Substitutions in a minibinder against an antibiotic biosynthesis monooxygenase

The target is a protein from Sphingomonadales annotated as an antibiotic biosynthesis monooxygenase, and the sequence used here may be a single domain of it.

Target sequence: MTLTRSYSLLAAPGKEAQLEEALGALAGALGKADGCKGTQILRNLDQPGHYRFMENWAGEASRTAAGRGVDKAIMDRLMSALAEPPGTENYDVMD

The starting design is an 86-residue minibinder: MSDEELVRKLMKLFEDFEENALEVKRENGLSNDELMEFAKKKMAERFEEFKKELSEEEAEKAEKLKRTVEWWVAEQIENILAEDEQ

In silico complex, binder last:
Amino acid sequence: MTLTRSYSLLAAPGKEAQLEEALGALAGALGKADGCKGTQILRNLDQPGHYRFMENWAGEASRTAAGRGVDKAIMDRLMSALAEPPGTENYDVMD
Amino acid sequence: MSDEELVRKLMKLFEDFEENALEVKRENGLSNDELMEFAKKKMAERFEEFKKELSEEEAEKAEKLKRTVEWWVAEQIENILAEDEQ
């Protein structure tokens, strides 16, 4: 069953470009992974500094396996750009 | 020290929780919730020792970044626990 995982992210002040760069690198890494059905990087037009990163997976096993393959440098850079821990949500895709 | 370097050091400081999660859970007879609480307490203890190596300014930065790194470590432990149940 298709899984969609959503991350809500708030950039630390002045770190917006860094966060956008890191999300781009993450999208590139995940997009090549087996079982990845796509990703989206969304910039919130109503709330400056707020982003959402969407991941679409064939299943949970694909998601966790792909996460293990992501370069630690990408994650270090991404986390250092955040003002707070991300919010997370998981969705079962019903269509 | 840059924010990215601080994150890298915090990740290194906590990395063995991910690596040893199942062993710690088994050896101490912990539920999943108890393991997460154990990890949280241990990360807090290690962080207090780590702060002694930092300037006052660096410690303030590290306090802010710790929450995000702690969240990431917890996510990794949860993934390991979920995979083990399969």

The site on the target combines a helical stretch running from E60 to S80, strand residues R5, Y7 and T88, and loop residues including K15, P85 and P86. The binder meets it with helices 1 and 4. All structures and effects described here come from computation, with no experiment behind them. Each mutant is built on, and compared with, the best design so far, called the reference.

The first mutant, E19→D, leaves predicted binding unchanged. Position 19 lies in binder helix 1, and neither acid holds a lasting contact with the target in this pose, so shortening the side chain has little to disturb.

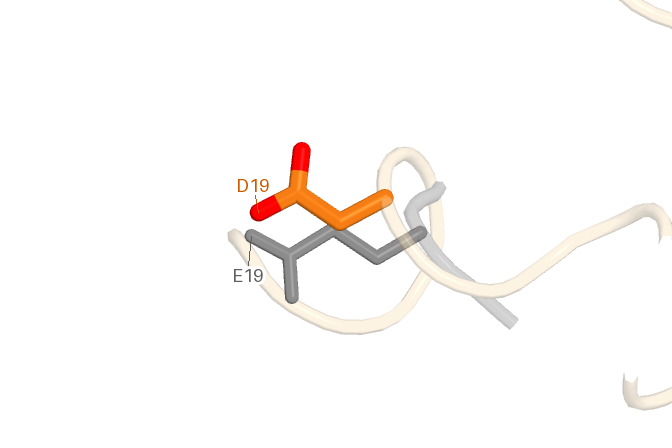
E19→D, with no target residue near enough to draw; close-ups show the old side chain in gray, the new one in orange and target residues in blue. Only one of the repeated predictions is pictured each time, with dashes for its possible hydrogen bonds; the text counts only contacts that most of the models share.

With M11→R, also in helix 1, predicted binding is improved. The methionine lay against target M79, whereas the arginine runs alongside target K72 and forms a salt bridge with target D76. Binder R8 and W72 also gain contacts, with target D76 and K72 respectively. Pairing a positive charge with the aspartate probably repays the lost hydrophobic contact. This mutant becomes the reference.

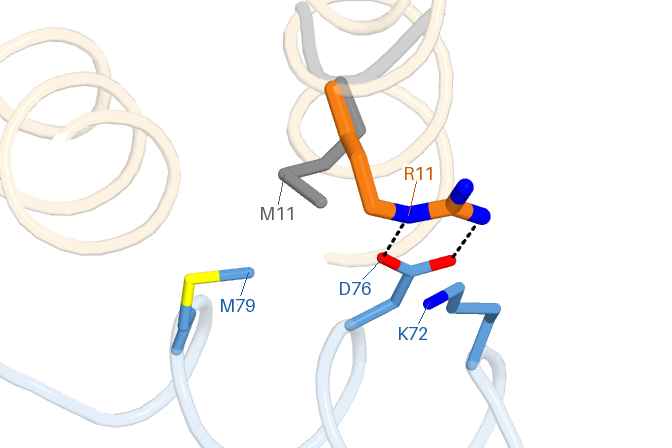
M11→R with target K72, D76 and M79.

E4→L makes no appreciable difference to predicted binding. Near the start of helix 1, the glutamate rested against target D76 and R77 and formed a salt bridge with the latter. Leucine touches both but has no charge, so that bridge appears dispensable. The reference keeps E4.

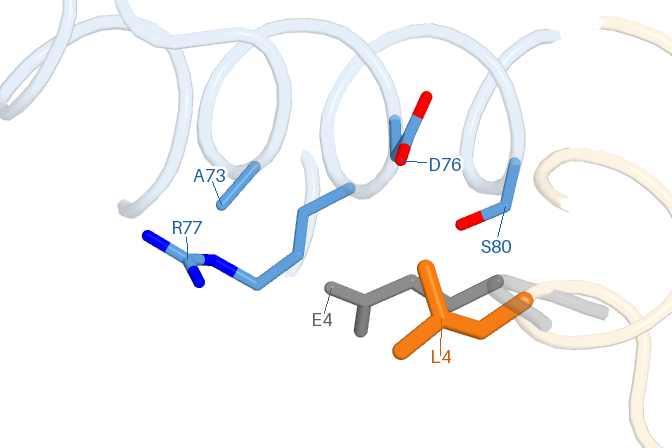
E4→L with target A73, D76, R77 and S80.

Predicted binding also holds steady with R8→T. One helical turn along from position 4, the arginine's contact with target D76 gives way to a hydrogen bond from threonine. One interaction with the aspartate seems to stand in for the other.

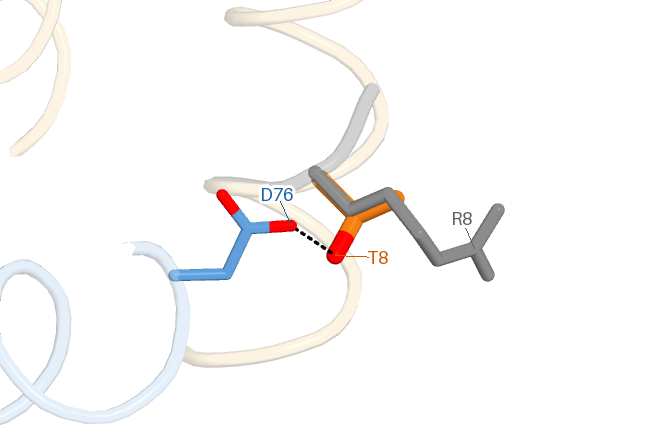
R8→T with target D76.

After D3→N, predicted binding is unchanged. The aspartate at the tip of helix 1 formed a salt bridge with target K15, while the neutral asparagine only grazes target K15 and S80. A charge pair at the rim, where water competes for both partners, may be worth little.

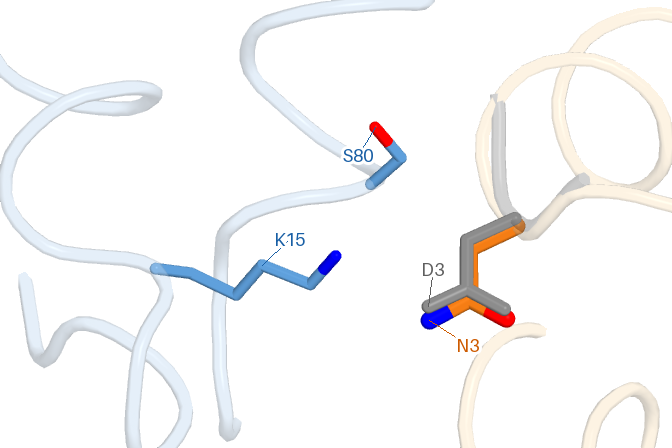
D3→N with target K15 and S80.

Combining E4→L with I80→T makes predicted binding stronger. Leucine again gives up the bridge to target R77, and now lies against target D76, R77 and S80. Position 80, in binder helix 4, makes no lasting target contact with either side chain. Elsewhere, binder E19 gains a salt bridge with target K72.

Since E4→L alone was neutral, I80→T appears to contribute, independently or together with the leucine, but the contacts do not show how. Both substitutions are carried into the new reference.

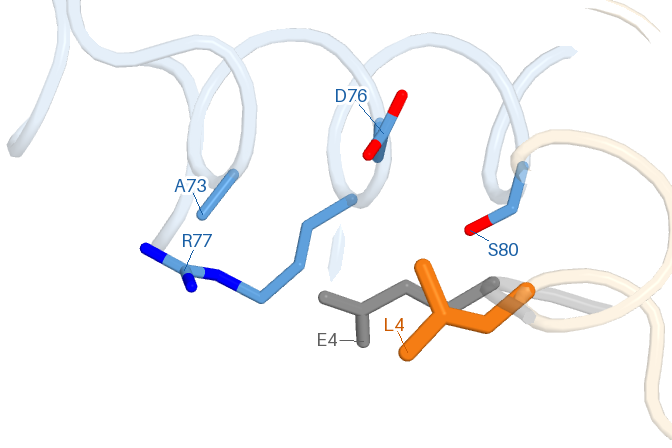
E4→L with target A73, D76, R77 and S80.

The pair E19→D and T68→I leaves predicted binding where it was. Aspartate preserves the new bridge to target K72. In helix 4, threonine touched target M79, and the more hydrophobic isoleucine also reaches target L82, E84 and P85. Binder W71 loses contact with target T88, and the reshuffling brings no net gain.

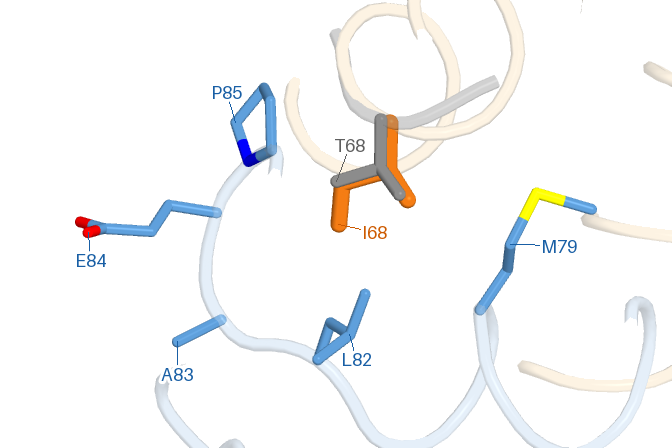
T68→I with target M79, L82, A83, E84 and P85.

When T68→I is paired with A74→I, predicted binding is again unchanged. I68 makes the same wider set of contacts. Position 74, also in helix 4, does not engage the target as alanine or isoleucine, so its extra bulk adds no direct contact.

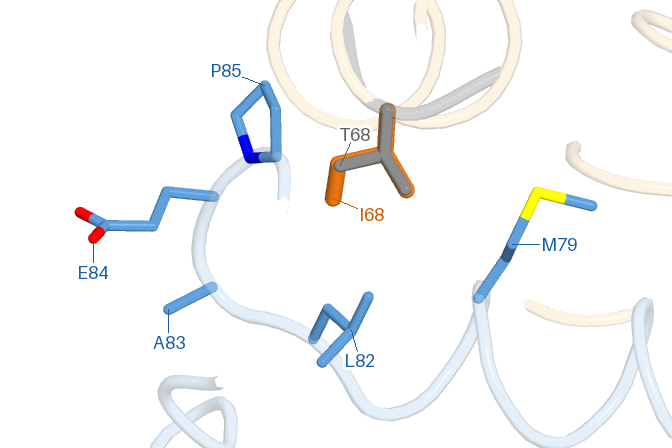
T68→I with target M79, L82, A83, E84 and P85.

On its own, T68→I has no appreciable effect on predicted binding. It still extends from target M79 to L82, E84 and P85, which makes it unlikely that the partner substitutions were hiding a benefit. Touching more of the target does not necessarily make a better design.

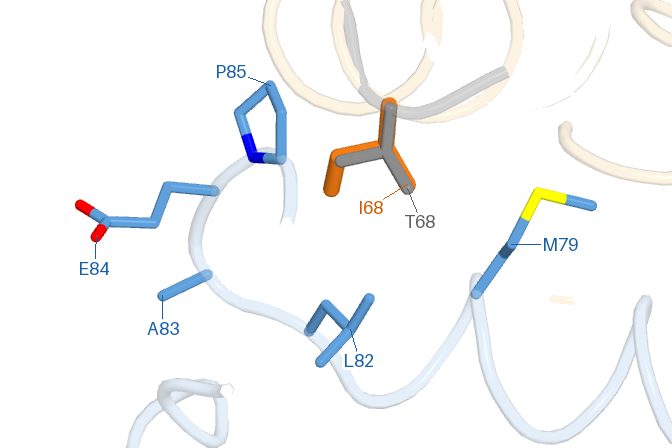
T68→I alone, with target M79, L82, A83, E84 and P85.

R8→T together with E19→D gives unchanged predicted binding. In this reference, binder R8 forms a salt bridge with target D76, and threonine replaces it with a hydrogen bond. D19 stays paired with target K72. Both shorter side chains keep a polar link to the same partner, which may be enough.

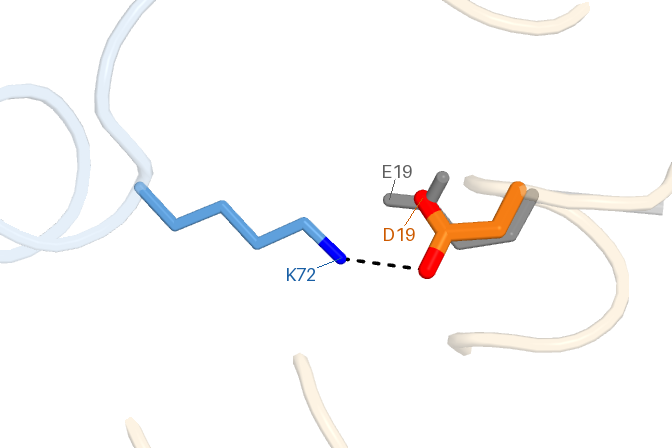
E19→D with target K72.

With E18→W and E19→Y, predicted binding is sharply reduced. Binder E18 only brushed target K72 and E19 formed a salt bridge with it, but neither aromatic replacement settles against the target. Binder E15 takes up a bridge to the lysine, which also lies close to the like charge of binder R11. Removing two acids near these positive charges may be costly, as may adding two bulky rings, and the substitutions cannot be judged separately.

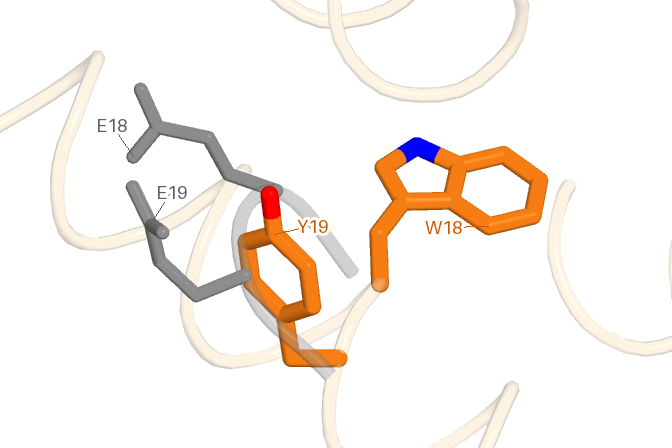
E18→W and E19→Y, with the old binder laid onto the new pose and no target residue close enough to draw.

E19→D with R67→K produces no real change in predicted binding. The acid at position 19 still pairs with target K72, and in helix 4 lysine leans against target P85 as arginine did. Both substitutions conserve charge and contact.

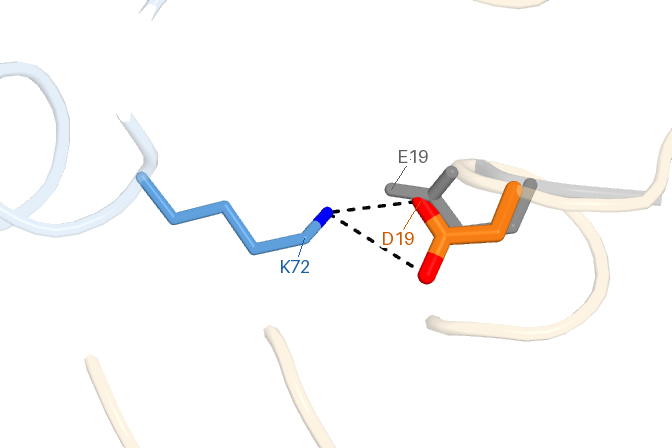
E19→D with target K72.

Predicted binding is much weaker with R11→W and E75→D. The reference's R11 touches target K72 and M79 and forms a salt bridge with target D76, whereas tryptophan retains only the K72 contact. The bridge from binder E19 to that lysine disappears too. In helix 4, D75 keeps the glutamate's salt bridge with target R5. The lost contacts point toward position 11, although the shorter acid could share the blame.

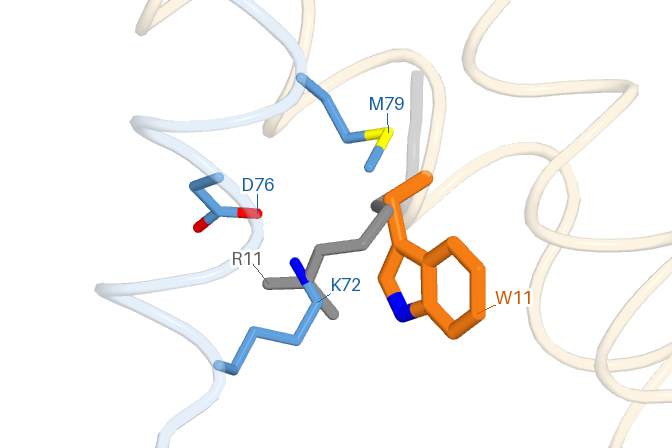
R11→W with target K72, D76 and M79.

E15→D leaves predicted binding unchanged. Although it sits between R11 and E19 on binder helix 1, position 15 has no persistent target contact in either the reference or the mutant, and the substitution preserves its charge.

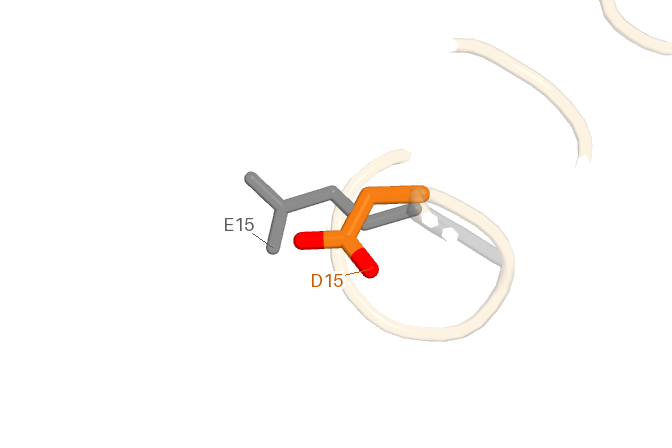
E15→D, with no target residue near enough to draw.

The combination of V7→I and R11→Y greatly reduces predicted binding. In helix 1, isoleucine keeps the valine's contacts with target D76, M79 and S80. Tyrosine, like tryptophan, touches only target K72 and cannot form a salt bridge with D76. Binder R8 also loses its close fit against target D76, and binder E19 its bridge to target K72. Neither aromatic was tried alone, but the repeated pattern suggests that arginine helps hold this group of charges together.

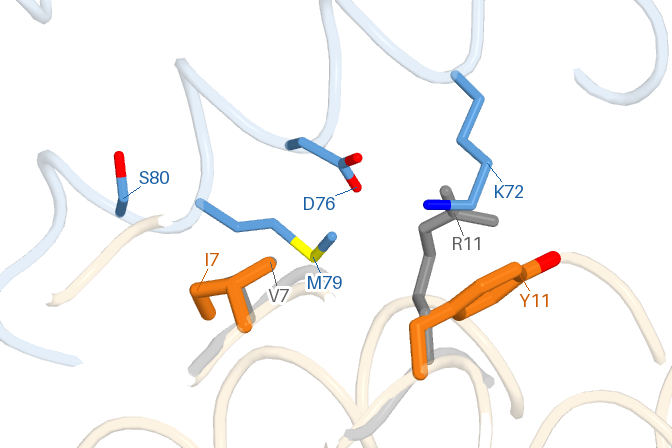
V7→I and R11→Y with target K72, D76, M79 and S80.

With T68→I and W72→Y, predicted binding is neither stronger nor weaker. I68 again reaches the target loop around P85. In helix 4, tyrosine maintains the tryptophan's contacts with target M75 and M79 and adds a hydrogen bond to target K72. The smaller ring seems adequate for covering the methionines.

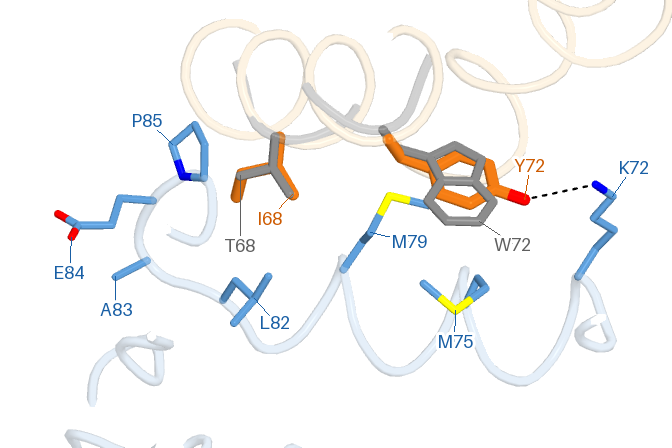
T68→I and W72→Y with target K72, M75, M79, L82, A83, E84 and P85.

R67→P also leaves predicted binding unchanged. Proline lies against target P85, as arginine and lysine did, so this contact apparently needs no positive charge. Proline tends to disrupt helices, however, so its tolerance in helix 4 deserves caution.

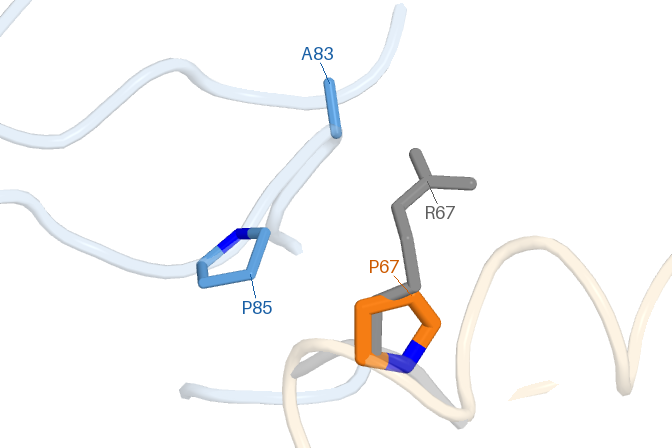
R67→P with target A83 and P85.

The best design overall carries E4→L, M11→R and I80→T, and its predicted binding is much stronger than that of the starting design.

Final sequence: MSDLELVRKLRKLFEDFEENALEVKRENGLSNDELMEFAKKKMAERFEEFKKELSEEEAEKAEKLKRTVEWWVAEQIENTLAEDEQ

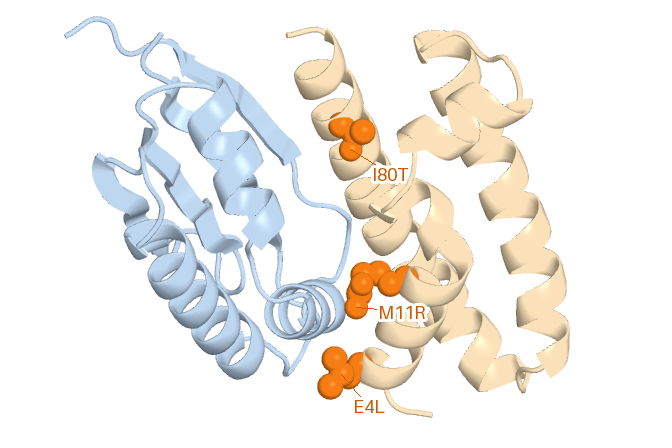
The final complex, with the target in pale blue, the binder in pale orange and the side chains that differ from the start as orange spheres.

On binder helix 1, the predictions favor charges that complement the target helix. The best-supported choice is arginine at position 11, reaching target D76 while lying against K72 and M79. An acid at position 19, either glutamate or aspartate, pairs with target K72, and position 8 can meet target D76 with arginine or threonine. Binder V7 supplies hydrophobic contact with target M79, and leucine at position 4 is favored in combination with threonine at position 80.

On helix 4, the modelled interface rests on aromatic side chains, with W71 against target Y7, P85, P86 and T88, and tryptophan or tyrosine at position 72 over the target methionines. Around them, binder E75 pairs with target R5, N79 hydrogen-bonds to target R63, and E83 pairs with target R68. W71, N79 and E83 were never varied, so their importance is inferred from contacts alone. Binder positions 3, 67 and 68 tolerate the changes tried without predicted gain.

The predictions argue against bulky aromatics in place of the charged residues at binder position 11 or the 18 and 19 pair, with the caveat that each such mutant carried two substitutions. They favor covering the target's hydrophobic surface while keeping oppositely charged partners for its K72 and D76.